# Substitutions in a minibinder against the phosphatase KdsC

Target sequence: MLPNDLPADIRDRAARVKLAVFDVDGVLTDGKLFFAADGHEIKAFHVLDGLGFKRLLANGIEVAVITSRMSHVVTERMATLGVAHVYQDQQDKRACLDELLHALKLDASQVAYTGDDLPDLAPMQKVGLAIAVANAHPWVRERAHWRTRLAGGNGAAREVCDLLLGAQGRAETELAAFLR

Starting binder sequence: MIKIFAKEDSEFKRVTLKKILKDGRELLTTYGKKKKLKEAVRILEEAVKYTVSKDIVKFEIYDENKELVAEYDKR

Predicted complex (target, then binder):
Amino acid sequence: MLPNDLPADIRDRAARVKLAVFDVDGVLTDGKLFFAADGHEIKAFHVLDGLGFKRLLANGIEVAVITSRMSHVVTERMATLGVAHVYQDQQDKRACLDELLHALKLDASQVAYTGDDLPDLAPMQKVGLAIAVANAHPWVRERAHWRTRLAGGNGAAREVCDLLLGAQGRAETELAAFLR
Amino acid sequence: MIKIFAKEDSEFKRVTLKKILKDGRELLTTYGKKKKLKEAVRILEEAVKYTVSKDIVKFEIYDENKELVAEYDKR
Repeated sequence: MLPNDLPADIRDRAARVKLAVFDVDGVLTDGKLFFAADGHEIKAFHVLDGLGFKRLLANGIEVAVITSRMSHVVTERMATLGVAHVYQDQQDKRACLDELLHALKLDASQVAYTGDDLPDLAPMQKVGLAIAVANAHPWVRERAHWRTRLAGGNGAAREVCDLLLGAQGRAETELAAFLR
Repeated sequence: MIKIFAKEDSEFKRVTLKKILKDGRELLTTYGKKKKLKEAVRILEEAVKYTVSKDIVKFEIYDENKELVAEYDKR
């Protein structure tokens, strides 16, 4: 469901999106890192984000994640959601995005990129819809086209999914599918 | 059983893990840092050990030239 006062420019940008790209830490999580003494890493993902990703995929909007870290937890979480494009250990997120766009034969104007921190600025400057989560660094927030109301790990990514589906005229059909 | 197709001393600029589903869909995770063969095999081993979905029937590791490095077939 779109906010009643969504700016027309943001609606137009969201309507073009064919690929939604997300950072992981601070976007799909709240940004805290949990390490066990045995070296295992724990991440807390939000279930609302998971359904949001599945609904994007079901509506022909591709989903990718790009992270500078390496974590099996990310690989497994994305696999359970059907996300086919996961990029870990990425030191240059813009170069990674360029490679993905080439592989999918998409233009940067068809991308929504959601980030929270300074390494996200480079890809955000390139995409048609740059989104900052509520908890993002001030420099990231001020350079985004749109800012979520919810924080990373607390539904921010779901808010992005709902924006895209709403802007593409899918909100009523999606609601009807879950009322049956 | 894990099959390895690369020489013991191989190094890769990056590796891609491919999980193959029963219905033929492919889920790709690309690791962007240089990996030695042992590290690439460890990625595969952990994927096999910790993947809970029964719909995933095969795991493959590819190098930056899309050449097969290692695989595990559950079928």

The target was KdsC, the 3-deoxy-D-manno-octulosonate 8-phosphate phosphatase of Pseudomonadota. The site comprised its H85–Q88 strand, the helical residues H72, T75, E76, A79 and E99, and nearby loops bearing M70, A84 and D89. The 75-residue binder laid its second strand along the target strand, joined to it by backbone hydrogen bonds.

All structures and changes in binding described here were computed, not measured. Each trial altered the best design so far, called the template.

## Trial 1: L28Y and Y31T

Both positions lay in the binder's second strand. L28 made backbone hydrogen bonds with target A84 and V86, while Y31 rested against target M70 and Q88 and hydrogen-bonded to T75.

The pair was predicted to be severely damaging. No reliable bound arrangement emerged, so contacts could not show which substitution was responsible.

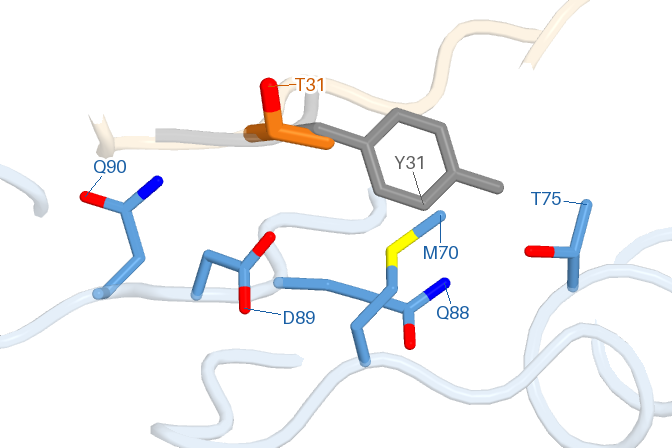
Binder substitution Y31T, with the old side chain in gray, the new one in orange, and target residues including M70, T75 and Q88 in blue. Dashes in these pictures mark polar contacts in a single prediction; only those that persist from model to model count as bonds in the text.

## Trial 2: L28I and Y31N

Binder L28, paired with target A84 and V86, became isoleucine. Asparagine replaced the binder tyrosine that reached target M70, T75 and Q88.

A large predicted loss followed. I28 kept the backbone bonds, but N31 touched only M70. Asparagine was probably too short to span the surface the ring had covered, although isoleucine may have had its own cost.

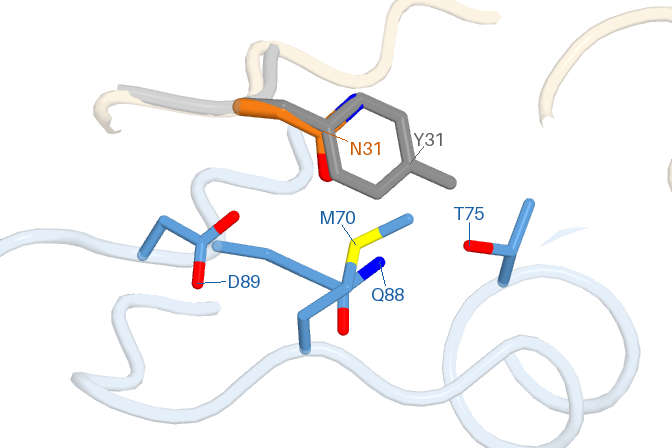
Binder Y31N beside target M70, T75 and Q88.

## Trial 3: Y31E and V52N

Glutamate took the place of binder Y31 against target M70, T75 and Q88. Binder V52, a loop residue whose backbone hydrogen-bonded to target E76, became asparagine.

This was predicted to be highly damaging, and the binder could not be placed with confidence. A carboxylate may be ill suited between the target's nonpolar M70 and acidic D89, but its effect was not separated from that of V52N.

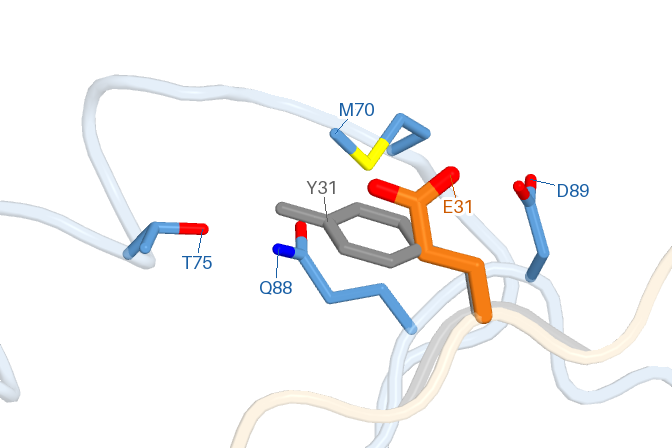
Binder Y31E with target M70, T75, Q88 and D89.

## Trial 4: Y31F and E46D

Y31F removed the hydroxyl from the binder ring that met target M70, T75 and Q88. E46D shortened a residue in the binder's first helix that only grazed target H72.

The result was a predicted loss. F31 still lay against M70 and Q88 but lacked the T75 hydrogen bond, and D46 remained marginal to H72. Either the missing bond or aspartate's poor fit to helices could have contributed, so this pair did not establish a need for the hydroxyl.

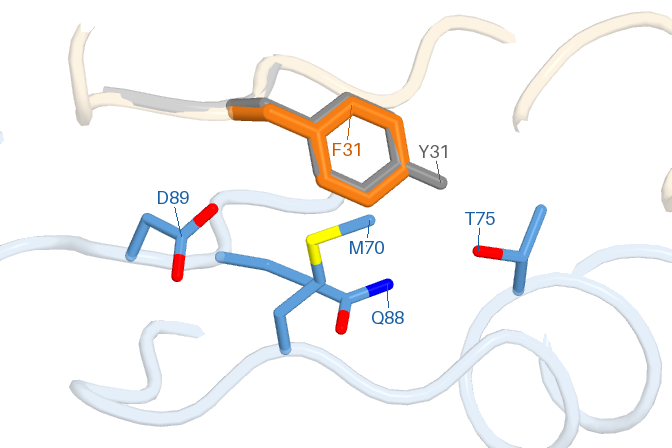
Binder Y31F near target M70, T75 and Q88.

## Trial 5: T29Y and E46Q

Binder T29, on the pairing strand, sat against target V86 and Q88 and was enlarged to tyrosine. Binder E46, at the fringe of target H72, became neutral glutamine.

The predicted loss was large, with no dependable model of the complex. Tyrosine may have crowded the junction of the strands, though there were no contacts to confirm this.

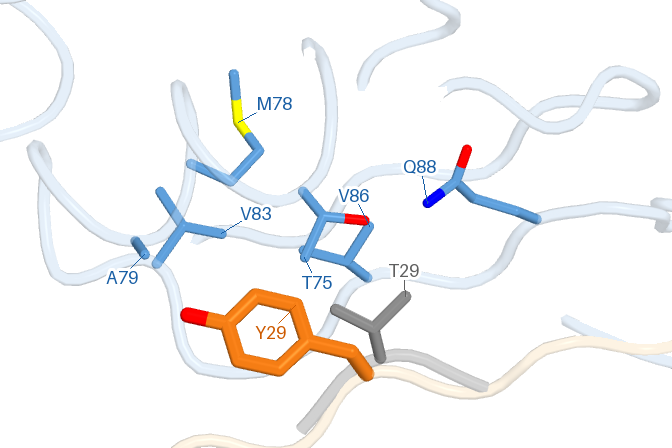
Binder T29Y among target T75, A79, V86 and Q88.

## Trial 6: E46L and A47L

Two leucines entered the binder helix, where E46 had brushed target H72 and A47 had made no consistent target contact.

Together they were predicted to be strongly damaging. L46 still skimmed H72, L47 settled against it, and binder K19 gained contact with target A79. These added contacts did not explain the loss.

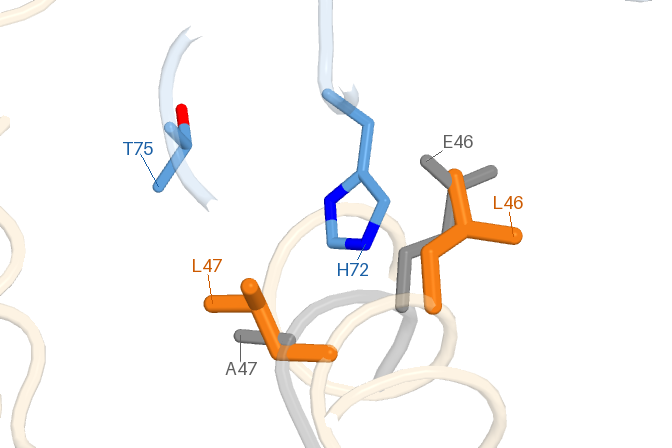
Binder E46L and A47L with target H72 and T75.

## Trial 7: Y31S and G32R

Serine replaced binder Y31, the partner of target M70, T75 and Q88. Arginine replaced the adjoining loop residue G32, which shared a backbone hydrogen bond with target Q88.

The outcome was a steep predicted loss, and the binder's position became uncertain. Removing the ring could have cost packing, while replacing glycine could have strained the backbone at the strand's end.

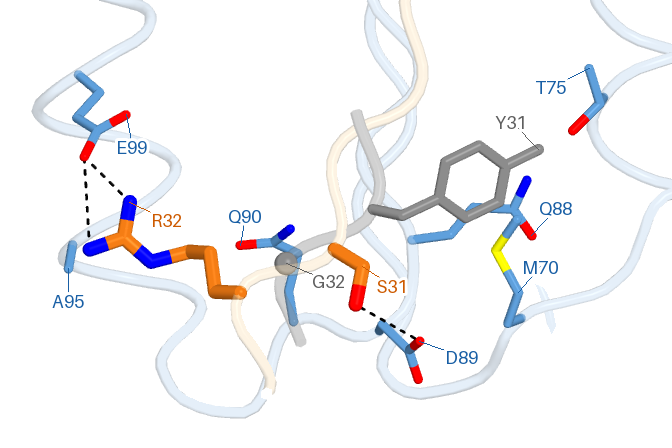
Binder Y31S and G32R amid target M70, T75, Q88, D89 and E99.

## Trial 8: K19Q and E46N

K19, in the binder's first strand, formed a salt bridge with target E76, and binder E46 scarcely reached target H72. Both became neutral amides.

This pair was predicted to be highly advantageous and became the template. Q19 only brushed target T75 and A79, and N46 had no persistent target contact. The contacts left the gain unexplained and credited neither substitution alone, but the salt bridge was evidently dispensable in the model.

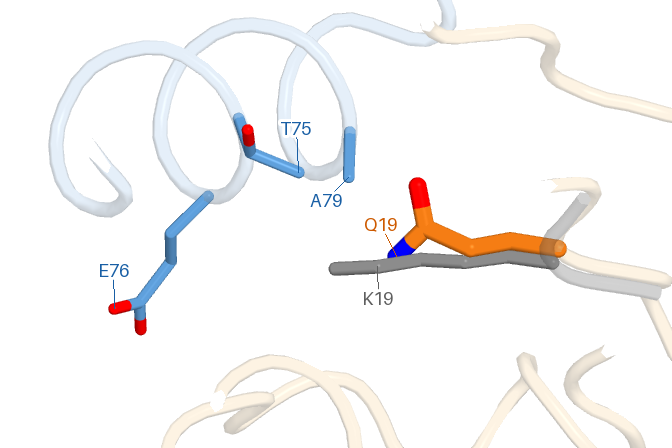
Binder K19Q beside target T75, E76 and A79.

## Trial 9: T30F and I43N

Binder T30 paired through its backbone with target V86 and Q88 and leaned on Y87. I43, in the binder helix, lay against target M70.

Phenylalanine and asparagine at these positions brought a large predicted loss. F30 preserved the strand contacts, but N43 hardly reached M70, and binder K35 also lost its packing there. Weaker nonpolar cover over the methionine was a likely cause, although the bulk of F30 could not be excluded.

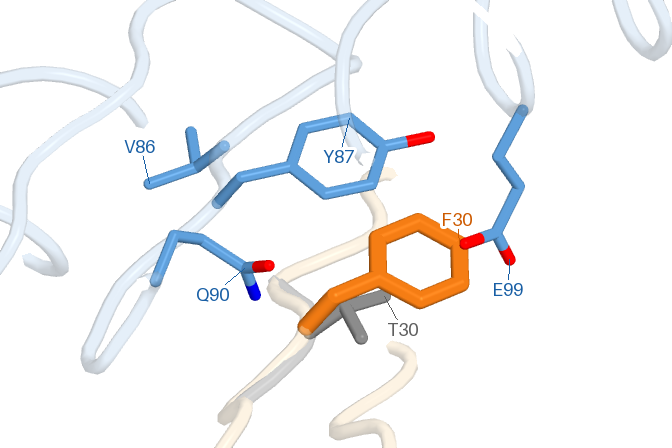
Binder T30F with target V86, Y87, Q90 and E99.

## Trial 10: T29V and V52T

These substitutions exchanged hydroxyl and methyl groups with little change in shape. Binder T29 touched target V86 and Q88, while binder V52 by now only skimmed target E76 and T80.

There was a predicted gain, and both were carried into the template. V29 kept the same partners. T52 packed against E76 and hydrogen-bonded to it through both backbone and side chain. Its hydroxyl plausibly suited the carboxylate, and valine may have better matched nonpolar V86, but neither was tested alone.

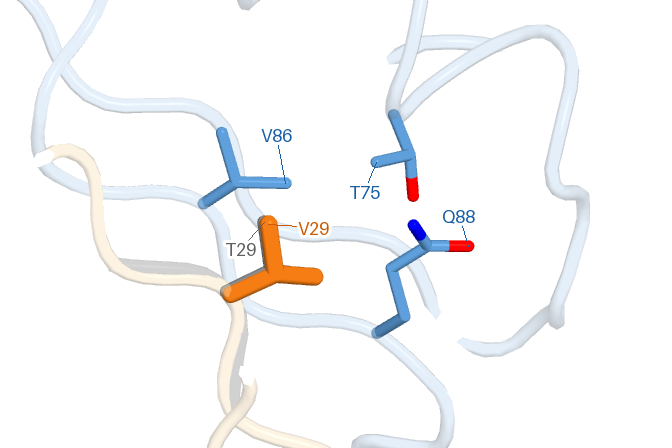
Binder T29V near target T75, V86 and Q88.

## Trial 11: V29F and T30S

Binder V29, against target V86 and Q88, grew to phenylalanine. Serine replaced binder T30, which contacted target Y87 and made backbone hydrogen bonds to V86, Q88 and Q90.

The combination was predicted to be damaging. F29 reached target T75 and A79 and kept V86, but left Q88. S30 lost the Q90 bond, and binder K35 and T52 no longer packed against target M70 and E76, respectively. The ring may have shifted the binder, consistent with the earlier result for tyrosine here.

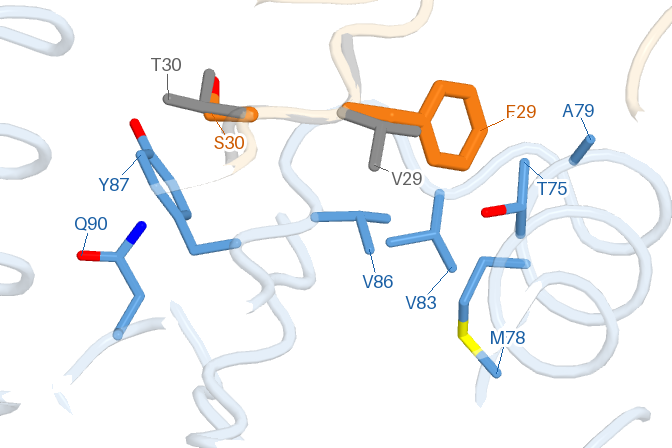
Binder V29F and T30S among target T75, A79, V86, Y87 and Q90.

## Trial 12: L27Q and L28V

On the pairing strand, binder L27 covered target A79, G82 and A84, and binder L28 was backbone-bonded to A84 and V86. They became glutamine and valine.

A predicted loss resulted. V28 retained the pairing, while Q27 hydrogen-bonded to the backbone of target T75 and V83 and touched A79, A84 and V86. The new bonds may not have repaid the cost of stripping water from an amide in this largely nonpolar patch.

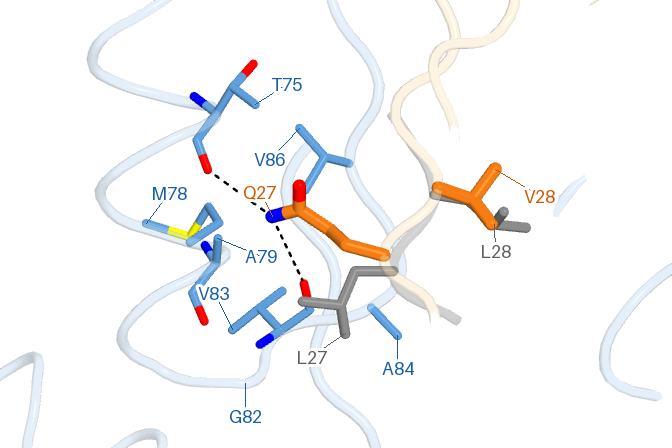
Binder L27Q and L28V with target T75, A79, G82, V83, A84 and V86.

## Trial 13: Q19H and L28I

Histidine replaced binder Q19, which lightly touched target T75 and A79. Isoleucine replaced binder L28, the backbone partner of target A84 and V86.

These substitutions were predicted to be damaging. H19 rested on A79 and I28 held its bonds, but binder T52 lost its packing against target E76. Histidine may have disturbed that region, or isoleucine may have fitted the strand less well than leucine.

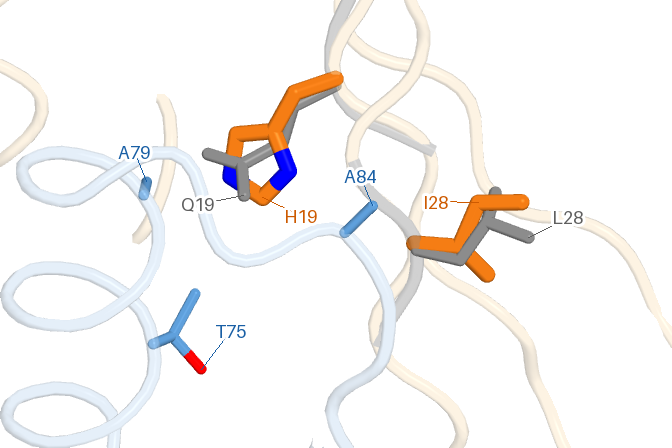
Binder Q19H and L28I near target T75, A79 and A84.

## Trial 14: Y31F and K33G

Binder Y31 gave up the hydroxyl that bonded to target T75. Binder K33, a loop residue lying along target D89 and Q91, lost its whole side chain.

The pair was predicted to be tolerated, with essentially no change, and the template was retained. F31 kept target M70 and Q88, while G33 barely reached D89. This suggested that the ring at position 31 mattered more than its hydroxyl, and that the lysine contributed little.

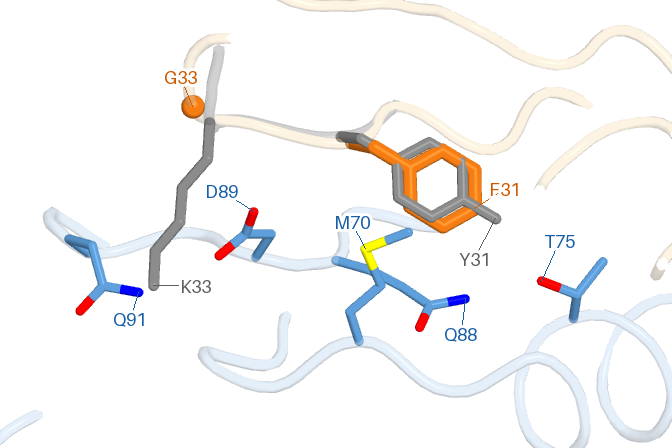
Binder Y31F and K33G with target M70, T75, Q88, D89 and Q91.

## Trial 15: L27G and K33R

Glycine replaced binder L27 over target A79, G82 and A84. Arginine replaced binder K33 beside target D89 and Q91.

The predicted loss was severe. G27 made no lasting target contact, binder L28 lost its backbone bonds to target A84 and V86, and binder N46 lost a contact with target H72 present in the template. R33 kept its partners and added a salt bridge to D89. Binder Y31 and G32 also gained contacts with D89, and binder V29 with target T75. Without leucine, one end of the strand probably loosened more than these additions could offset.

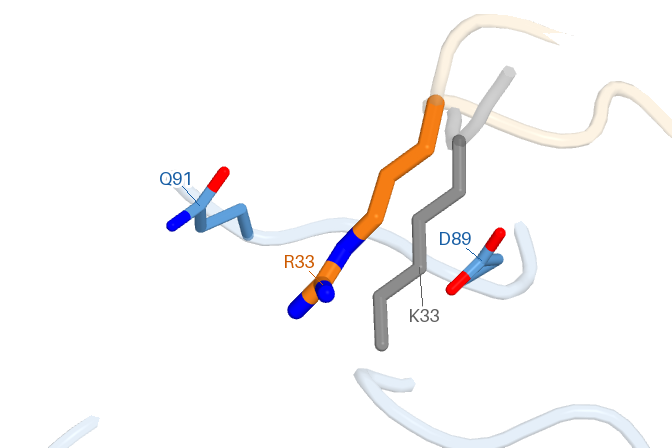
Binder K33R beside target D89 and Q91.

## Trial 16: R14M and Y31F

Binder R14, a loop residue salt-bridged to target E99, became methionine. Binder Y31, in contact with target M70, T75 and Q88, became phenylalanine.

Predicted binding was about level, so the pair was tolerated but not adopted. M14 had no stable target partner, and F31 kept its packing without the T75 bond. Neither polar interaction appeared essential, perhaps because water could satisfy the freed groups.

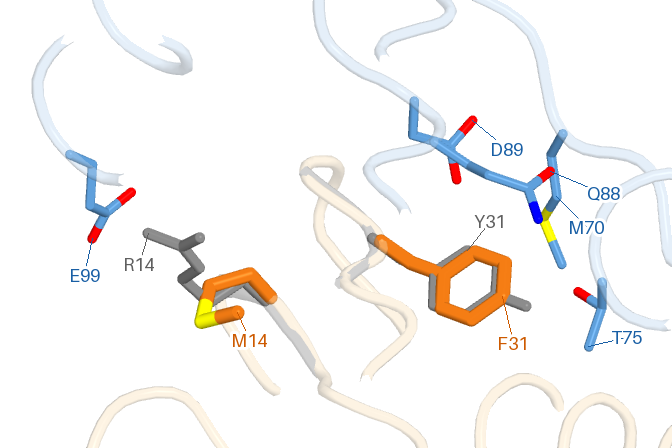
Binder R14M and Y31F with target M70, T75, Q88 and E99.

## The resulting design

Best binder sequence: MIKIFAKEDSEFKRVTLKQILKDGRELLVTYGKKKKLKEAVRILENAVKYTTSKDIVKFEIYDENKELVAEYDKR

The best design came from trial 10 and carried K19Q, T29V, E46N and V52T. It showed a large predicted gain over the start, and its interface was modelled with confidence.

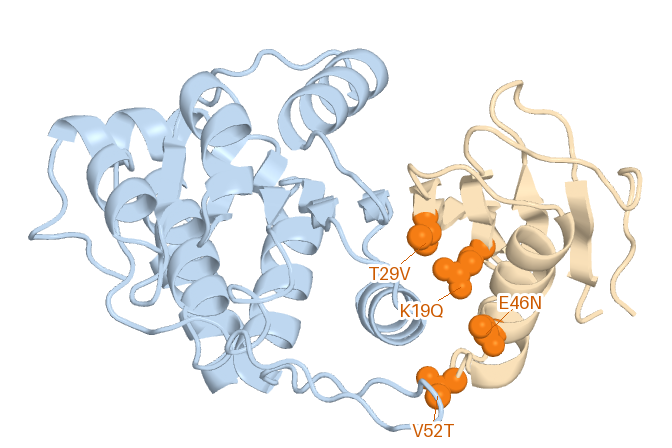
The whole final complex, with the target in pale blue, the binder in pale orange, and side chains that differ from the start as orange spheres.

## What KdsC wanted from a binder

The predictions favored continuous backbone pairing of binder L28, T30 and G32 with target A84, V86 and Q88, flanked by nonpolar side chains of suitable size. On the binder, these were leucine at 27 over target A79, G82 and A84, compact valine at 29, an aromatic ring at 31 against target M70 and Q88, and isoleucine at 43 covering M70. At the edges, they favored neutral amides at binder positions 19 and 46 and threonine at 52 facing target E76. Binder N46 and Y50 lay against target H72 in the final model.

Predicted losses accompanied glycine or glutamine at binder position 27, aromatic bulk at 29, nonaromatic residues at 31, asparagine at 43, paired leucines at 46 and 47, and every replacement tried at 28, 30 and 32. Because substitutions came in pairs, these preferences remained inferences. Binder R14, K33 and the Y31 hydroxyl appeared replaceable, and the predictions favored preserving the paired strand and its packing over adding contacts at their expense.